# Editing a nanobody against a Bdellovibrio Mut7-C protein

The target was a Mut7-C RNase domain-containing protein from Bdellovibrio.

Target sequence: MNEKHTFLVDENLLGLVRWLRMMGFDAASFKALSDDELLKIAYHQKRILLTKDRLFFARMPENLGYLVQSEEPEDQLVEVLKHYRIMPDENALSRCFKCNTPIEEIDRDKVKDKVDAKTFSIYQSFFWCPHCQKVYWEGSHFSKMQNKVEEVRKACKFDE

Starting nanobody, numbered sequentially along its chain: DVQLVESGGGLVQAGGSLRLSCAASGFTISSALMYWGRQAPGKGREWVSGIFGDGSYTAYASSVKGRFTISRDNAKNTLYLQMNNLKPEDTALYYCVKLDLKAAGDSDYGEVYRYWGQGTQVTVSS

Predicted structure:
Amino acid sequence: MNEKHTFLVDENLLGLVRWLRMMGFDAASFKALSDDELLKIAYHQKRILLTKDRLFFARMPENLGYLVQSEEPEDQLVEVLKHYRIMPDENALSRCFKCNTPIEEIDRDKVKDKVDAKTFSIYQSFFWCPHCQKVYWEGSHFSKMQNKVEEVRKACKFDE
Amino acid sequence: DVQLVESGGGLVQAGGSLRLSCAASGFTISSALMYWGRQAPGKGREWVSGIFGDGSYTAYASSVKGRFTISRDNAKNTLYLQMNNLKPEDTALYYCVKLDLKAAGDSDYGEVYRYWGQGTQVTVSS
């Protein structure tokens, strides 16, 4: 369901980009794009364009984008989700925060060389980003990220 | 290989018309992000007009809106710019651009590649 809402995020909102990806959204960002190129990409790819630049926002076609008000990335995320009435769902933590690629399950026998022996012996299920080739598992870091996701879900519900 | 070849420029008097062509090869124009740009002598590059998707969305710089029309012919893999009511300030080298967007490995940002043609000169005399 998060893949129904896709975003194009101005390069100066990197914290928000990572939060959107953590919540499972396809959130693209690029350096060195002109305003006109950003508008083209957002329209062509049907992405919600997110910016803090008031002058750029004023030029946008109706309903193409949103002017982000909050200063902190976590607050920015909640602000955007509330504005578009998007509730976080079970697809959180399903996408690489760094490169925006969906995370895939990987066979345990293919990761033996990619994780330390203790991790391999403790965990049976592994995931990876095929683009970054980084391996993930459901350890304590994962649990902390799940708690952050739940905090976001609560924040969105309270303001309904 | 990506190739973009512009043609149709020339010398024209103010108020006149020209039609520019951008012949594309190495990719299918209907699925590409493309636009026309121009560069006047001693000036930076300026975005002029773009066309997207099935061609239903077109966009123009404010300086040319109402006078220029972008179009494409998918069968000929060619992008066009019809320029009417030309003014001396329209004098520039006109070029088409193909924009490619790719994900990068360990970067938070995707990669942007731009392909340009050699351009075609338009000179508008007063």
């Amino acid at each position: 369901m998060n893949e129904k809402h896709t975003f194009l995020v101005d390069e100066n909102l990197l914290g928000l980009v990572r939060w959107l990806r953590m919540m499972g959204f396809d959130a693209a960002s690029f350096k060195a794009l002109s305003d006109d190129e950003l508008l083209k990409i957002a329209y062509h790819q049907k992405r919600i364009l997110l910016t803090k630049d008031r002058l750029f926002f004023a030029r946008m076609p109706e309903n193409l984008g949103y002017l982000v008000q909050s200063e902190e990335p976590e607050d920015q995320l909640v602000e955007v989700l509330k504005h578009y009435r998007i509730m976080p769902d079970e697809n959180a933590l399903s996408r690489c925060f760094k490169c925006n690629t969906p995370i895939e399950e990987i066979d345990r026998d293919k990761v033996k060389d990619k994780v330390d022996a203790k991790t391999f012996s403790i965990y049976q299920s592994f995931f990876w980003c095929p683009h970054c080739q980084k391996v993930y598992w459901e350890g304590s870091h994962f649990s902390k990220m799940q708690n952050k996701v739940e905090e976001v879900r609560k924040a969105c519900k309270f303001d309904e | 290989d990506v190739q973009l070849v512009e043609s149709g420029g020339g010398l024209v008097q103010a108020g006149g018309s020209l039609r520019l062509s951008c012949a594309a090869s190495g990719f299918t124009i209907s699925s590409a992000l493309m636009y026309w740009g121009r560069q006047a002598p001693g000036k930076g590059r300026e975005w002029v007009s773009g066309i997207f998707g099935d061609g239903s969305y077109t966009a123009y710089a404010s300086s040319v809106k109402g006078r220029f029309t972008i179009s494409r012919d998918n069968a000929k893999n060619t992008l066009y710019l019809q320029m009417n009511n030309l003014k001396p300030e329209d004098t520039a080298l006109y070029y088409c651009v193909k924009l490619d967007l790719k994900a990068a490995g360990d970067s938070d940002y995707g990669e942007v590649y731009r392909y340009w043609g050699q351009g075609t000169q338009v000179t508008v005399s007063s």

Every structure, and every gain, loss or lack of change described here, was computed rather than measured.

## Trial 1: L33Y+G110S

With L33Y+G110S, predicted binding fell far below that of the starting design, the first baseline. Binder Leu33 in CDR1 had rested against target His44, while Gly110 in CDR3 shared a backbone hydrogen bond with target Ser29. The variant could not be placed reliably. Tyrosine may have been too bulky, or the loop may have needed glycine's flexibility.

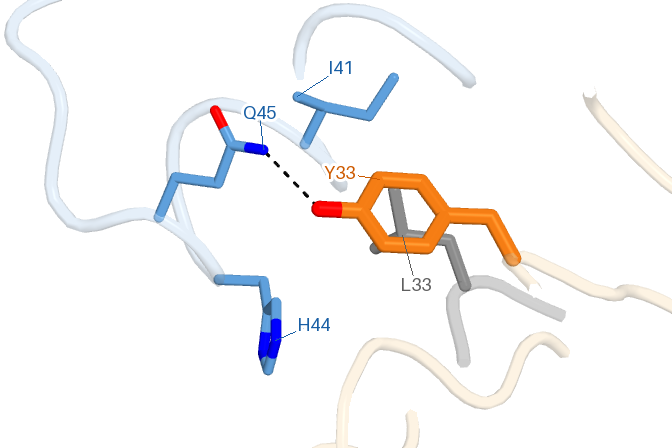
L33Y beside target Ile41, His44 and Gln45, with the old side chain gray, the new one orange and target residues blue. These views use one predicted model apiece and draw its polar contacts as dashes; only those that persist from model to model count as bonds in the text.

## Trial 2: S107E+R114Y

S107E+R114Y was predicted to be very harmful. In the binder's CDR3, Ser107 had only brushed target Lys98 and Cys99, whereas Arg114 formed a salt bridge with target Glu37 and a hydrogen bond to the backbone of target Ala32. Tyrosine cannot keep that charge pairing, but without a dependable model of the complex, neither edit could be singled out.

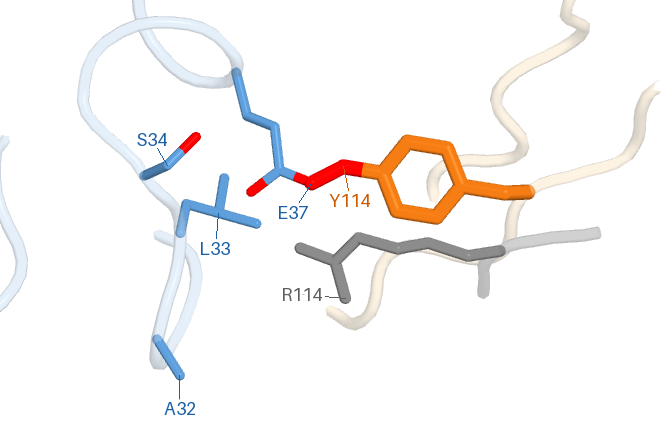
R114Y near target Ala32, Leu33, Ser34 and Glu37.

## Trial 3: A103E+R114H

A103E+R114H made a much poorer predicted binder. Binder Ala103 in CDR3 had lain at the edge of target Cys99 and His131. Histidine is shorter than arginine and mostly neutral, so it probably gave up the salt bridge to target Glu37, although the variant's position was too uncertain to show this.

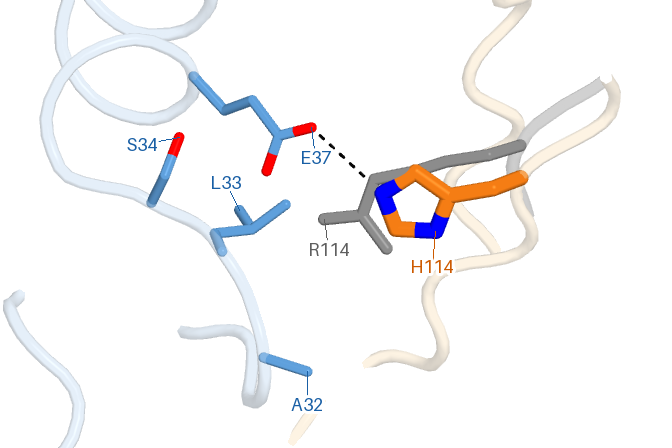
R114H with target Ala32, Leu33, Ser34 and Glu37.

## Trial 4: G50N+F52M+D108G+G110L

Computed binding went down with G50N+F52M+D108G+G110L. In CDR2, binder Gly50 had no consistent partner, but Phe52 lay against target Lys40, Tyr43 and His44. In CDR3, Asp108 had touched target Leu14 and paired with target Arg18. No trustworthy arrangement emerged for the variant. Removing the aromatic ring, removing the charge or crowding position 110 could each have contributed.

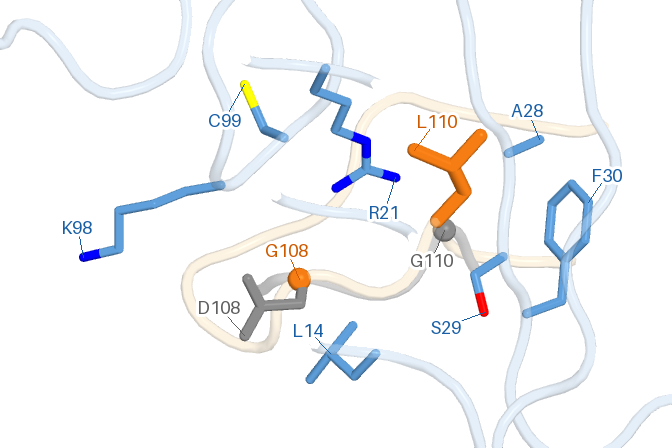
D108G+G110L among target Leu14, Arg21, Ser29, Phe30 and Lys98.

## Trial 5: A104V+E111W

A104V+E111W was expected to reduce affinity sharply. The backbone of binder Ala104 had hydrogen-bonded to target His131, and binder Glu111 had grazed target Phe30. Both edits added bulk to CDR3 and may have disturbed its shape, but the new contacts could not be established.

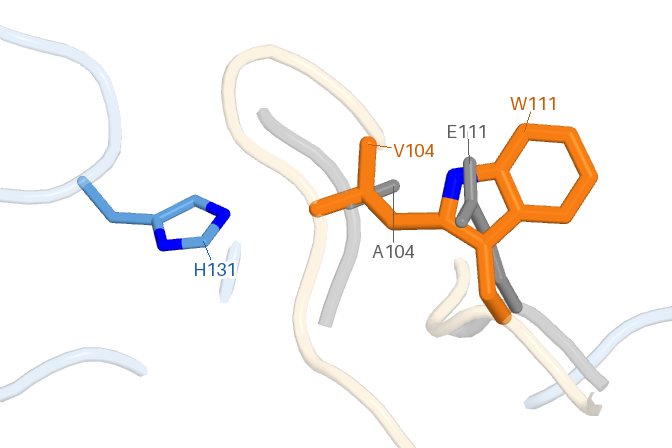
A104V+E111W, shown with target His131.

## Trial 6: F52Y+G105W

For F52Y+G105W, predicted binding was greatly reduced. The first edit added a hydroxyl to the binder ring facing target Lys40, Tyr43 and His44. The second put the largest side chain on CDR3's Gly105, whose backbone had hydrogen-bonded to target His131. Crowding at either site was plausible, though the variant had no convincing placement.

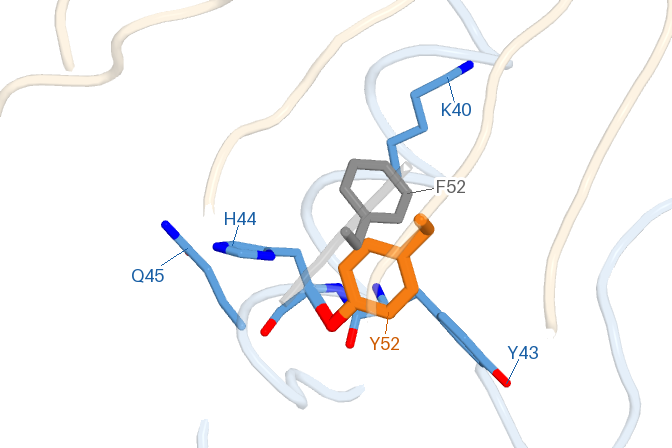
F52Y beside target Lys40, Tyr43, His44 and Gln45.

## Trial 7: G50S+F52M+L99S+G105R

G50S+F52M+L99S+G105R gave a poorer predicted binder. Binder Leu99 in CDR3 had nestled against target Glu37 and Ile41, and a small polar serine would probably cover less of that surface. Binder Phe52 also lost its ring, and two glycines gained side chains. With the modelled complex uncertain, the cause stayed unresolved.

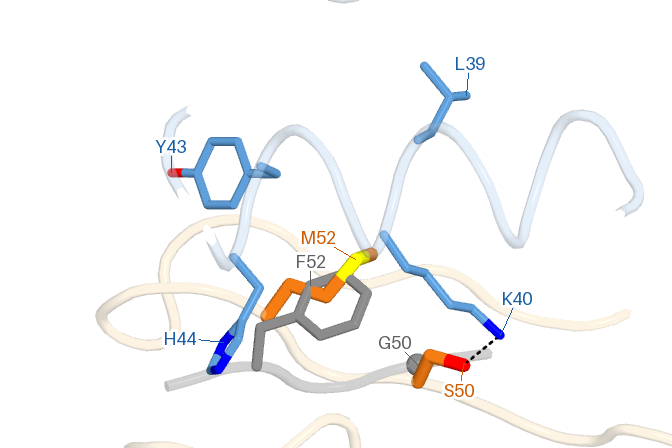
F52M+G50S near target Leu39, Lys40, Tyr43 and His44.

## Trial 8: D106N+Y109F

D106N+Y109F improved predicted binding and became the baseline. In CDR3, binder Phe109 kept tyrosine's contacts with target Glu11, Ser29, Phe30 and Lys31, but lost the hydrogen bond to the Glu11 backbone and the contact with target Leu14. Binder Asn106, like the aspartate before it, only skimmed target Lys98 and Cys132. Elsewhere, binder Leu99 gained contact with target Leu33. The ring at 109 seemed to matter more than its hydroxyl, although either edit could have supplied the gain.

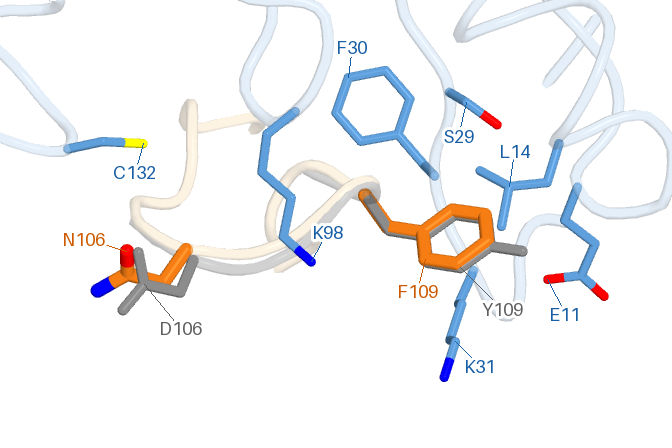
Y109F+D106N with target Glu11, Ser29, Phe30, Lys31, Lys98 and Cys132.

## Trial 9: Y35K+I51F

Y35K+I51F was predicted to be harmful. In CDR1, binder Lys35 replaced tyrosine's hydrogen bond to target Glu37 with salt bridges to target Asp36 and Glu37. Position 51 in CDR2 kept its backbone bond to target Lys40. However, binder Leu99 lost contact with target Leu33 and Ile41, suggesting that the new charge pairs did not repay the lost hydrophobic packing.

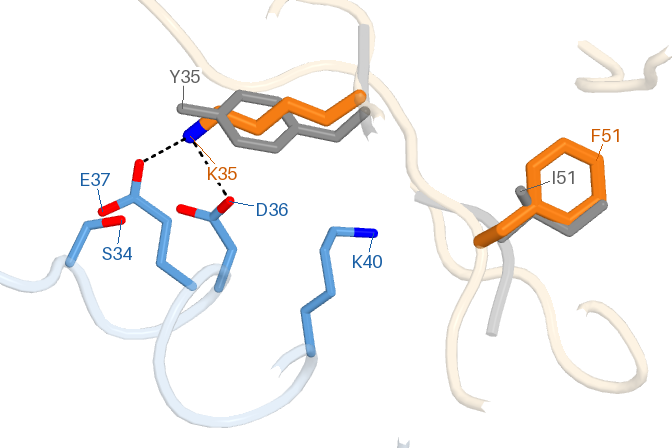
Y35K+I51F near target Ser34, Asp36, Glu37 and Lys40.

## Trial 10: Y57I+N106L

Y57I+N106L lowered computed binding. Binder Ile57 in CDR2 still met target Tyr43, and binder Leu106 gained a backbone hydrogen bond to target Lys98, while binder Leu99 parted from target Leu33. A branched side chain may have matched Tyr43 less well than a flat ring, but the edits were not tested separately.

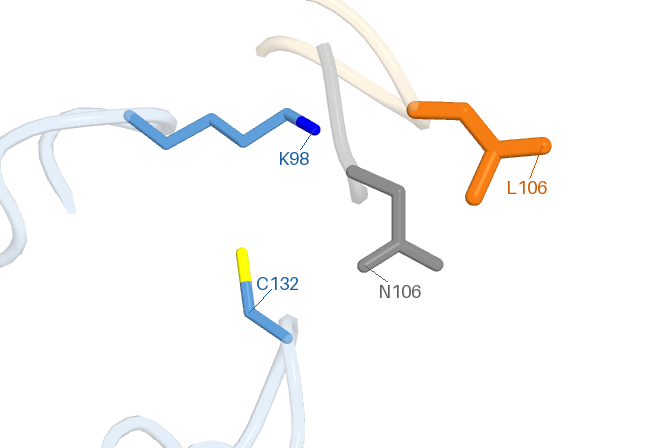
N106L beside target Lys98 and Cys132.

## Trial 11: L101T+A103E+E111R+R114Y

L101T+A103E+E111R+R114Y was expected to enhance affinity, and all four CDR3 edits joined the baseline. Binder Thr101 preserved leucine's packing against target Phe30 and Ile41 and added a hydrogen bond to target Gln45, as suits a side chain bearing both methyl and hydroxyl groups. Binder Glu103 touched and hydrogen-bonded to target Asn100, despite the nearby negative charge of target Asp26. Binder Arg111 remained peripheral, and Tyr114 traded arginine's contacts for a hydrogen bond to target Glu37.

The interface also shifted: binder Leu33 and Phe52 gained contacts with target His44, binder Trp47 exchanged target Asp36 for Lys40, and binder Tyr35 let go of target Glu37. A103E and R114Y had each appeared in a much poorer predicted binder, so a losing combination need not condemn its members.

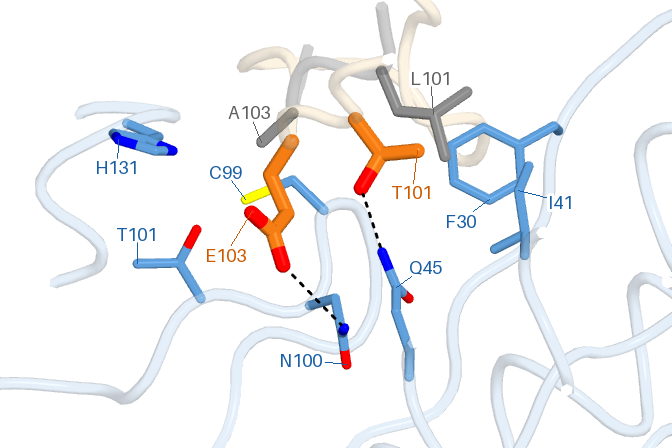
L101T+A103E among target Phe30, Ile41, Gln45 and Asn100.

## Trial 12: L99M+G105P

With L99M+G105P, computed binding went up, and both edits were carried forward. Binder Met99 reached target Glu37 as well as Ile41, which leucine already touched. Binder Pro105 settled against target His131, where the baseline's glycine had made only glancing contact. Methionine's reach and proline's stiffening of the loop were both plausible contributors.

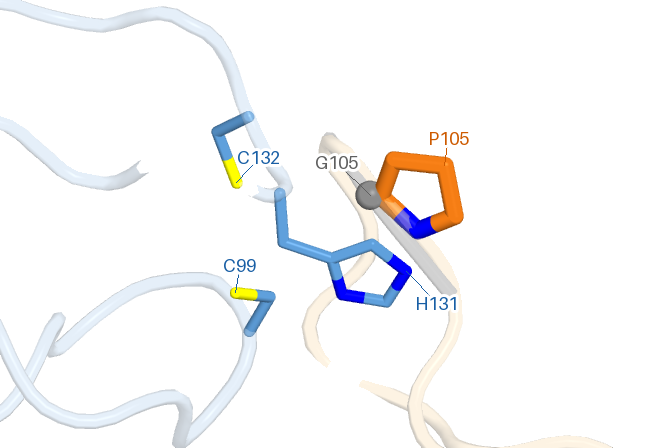
G105P beside target Cys99, His131 and Cys132.

## Trial 13: G55D+D108W

G55D+D108W reduced predicted binding. Binder Asp55 gave a previously unengaged CDR2 position a salt bridge to target Lys46. Binder Trp108 kept the backbone bonds to target Arg21 and Lys98 and spread across target Leu14, Arg18, Phe97 and Lys98, but aspartate's salt bridges to Arg18 and Lys98 disappeared. This basic patch apparently valued a negative charge above extra packing.

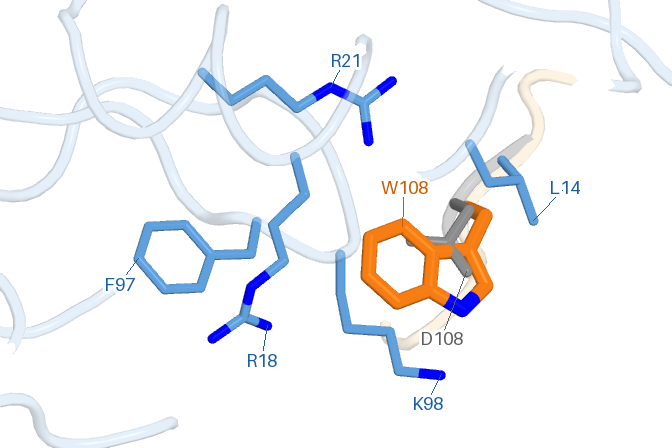
D108W among target Leu14, Arg18, Arg21, Phe97 and Lys98.

## Trial 14: L33S+F109N

L33S+F109N was predicted to be severely harmful. Binder Leu33 had lain against target Lys40, Ile41 and His44, and binder Phe109 against target Glu11 and the Ser29 to Lys31 stretch. Smaller polar side chains probably weakened both hydrophobic anchors, though the variant could not be positioned well enough to tell.

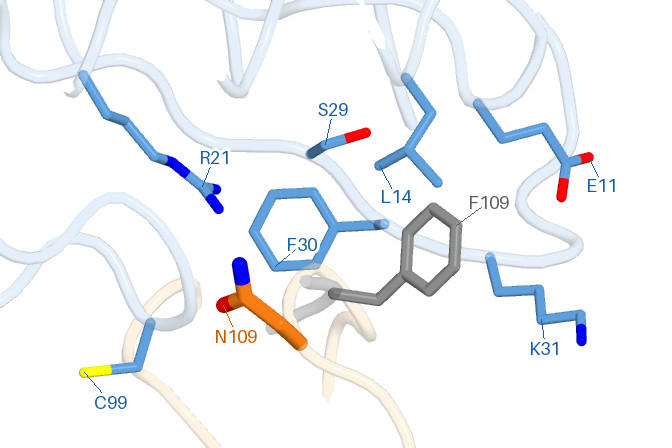
F109N, overlaid on the earlier design's pose, near target Glu11, Ser29, Phe30 and Lys31.

## Trial 15: T101N+E103N

T101N+E103N left predicted binding essentially unchanged, and the baseline stayed. Binder Asn101 retained the contact with target Phe30 and the hydrogen bond to target Gln45, but lost target Ile41. Binder Asn103 removed the like-charge pairing with target Asp26 and touched target Cys99 as well as Asn100. A small loss and gain may have cancelled, or both sites may simply have been tolerant.

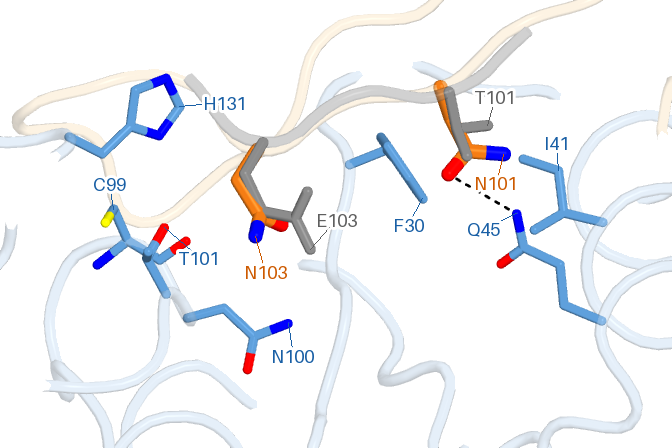
E103N+T101N with target Phe30, Ile41, Gln45, Cys99 and Asn100.

## Trial 16: G53D+Y57R+S107N+F109Y

G53D+Y57R+S107N+F109Y yielded a poorer predicted binder. In CDR2, binder Asp53 lost glycine's backbone hydrogen bond to target His44, while Arg57 still leaned on target Tyr43. Binder Asn107 stayed marginal, and Tyr109 restored the hydrogen bond to the backbone of target Glu11. The loss at His44 may have mattered, and regaining a bond elsewhere did not rescue the combination.

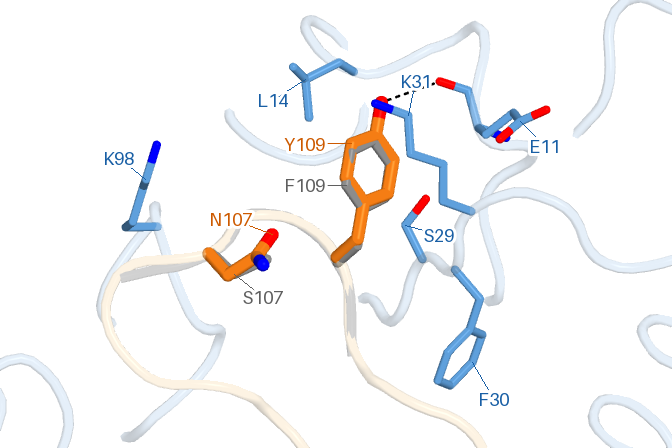
F109Y+S107N near target Glu11, Ser29, Phe30, Lys31 and Lys98.

## Trial 17: Y57F+S107D

Y57F+S107D was predicted to be harmless but offered no clear gain and was not kept. Binder Phe57 met target Tyr43 as tyrosine had, suggesting that the hydroxyl was dispensable. Binder Asp107, like serine, hardly reached target Lys98 and Cys99, and formed no salt bridge with the lysine.

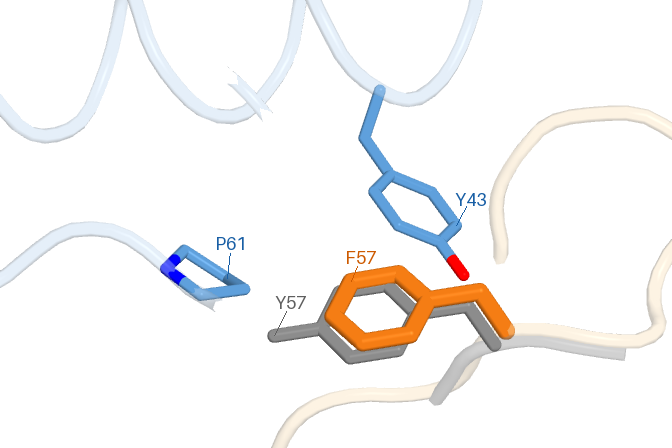
Y57F beside target Tyr43 and Pro61.

## Trial 18: A32L+E103L+D108Y+F109M

Computed binding dropped steeply with A32L+E103L+D108Y+F109M. Binder Ala32 in CDR1 had just grazed target His44, and binder Glu103 had touched target Asn100. The other edits removed the charge facing target Arg18 and Lys98 and the ring beside target Phe30. Those two losses seemed the likelier causes, but no reliable complex was available to confirm it.

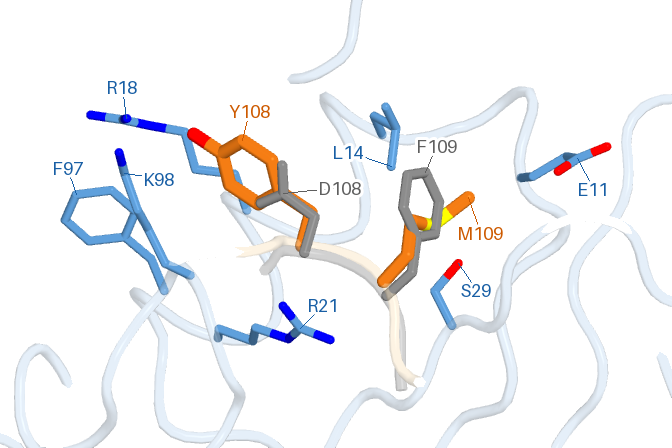
D108Y+F109M among target Glu11, Leu14, Arg18, Arg21, Ser29 and Lys98.

## The best design and what the predictions favored

The best design came from trial 12 and carried L99M+L101T+A103E+G105P+D106N+Y109F+E111R+R114Y. It was a far better predicted binder than the start, with moderate confidence in its modelled interface.

Final sequence: DVQLVESGGGLVQAGGSLRLSCAASGFTISSALMYWGRQAPGKGREWVSGIFGDGSYTAYASSVKGRFTISRDNAKNTLYLQMNNLKPEDTALYYCVKMDTKEAPNSDFGRVYYYWGQGTQVTVSS

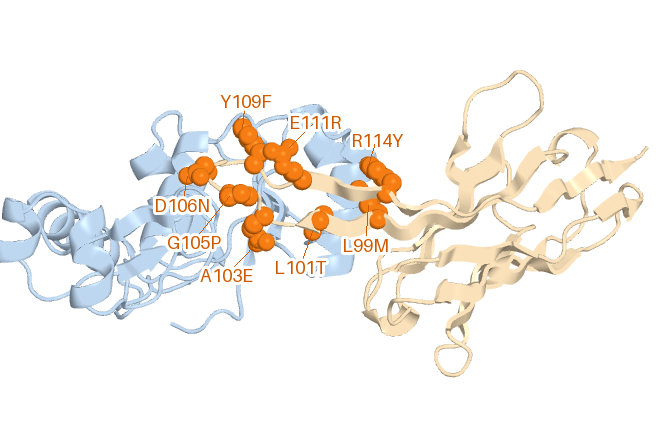
The final complex, with the target pale blue, the binder pale orange and side chains that differ from the start as orange spheres.

In the binder's CDR3, the predictions favored an acidic Asp108 facing target Arg18 and Lys98, an aromatic Phe109 beside target Phe30, and a small Gly110 pairing with the backbone of target Ser29. Within combinations, they also favored a flexible, hydrophobic Met99 on target Ile41, a compact hydrogen-bonding residue at 101 for target Gln45, Pro105 against target His131, and Tyr114 bonding to target Glu37.

Along the target helix bearing Lys40, Tyr43 and His44, the preferred designs kept binder Leu33, Phe52, Gly53 and an aromatic ring at 57. Asparagine at 101 and 103 and aspartate at 107 appeared tolerable.

The predictions disfavored combinations that stripped hydrophobic anchors, neutralized binder Asp108, enlarged Gly110 or put tryptophan into CDR3. New salt bridges and hydrogen bonds did not by themselves ensure better computed binding, so each needed weighing against the contacts lost alongside it.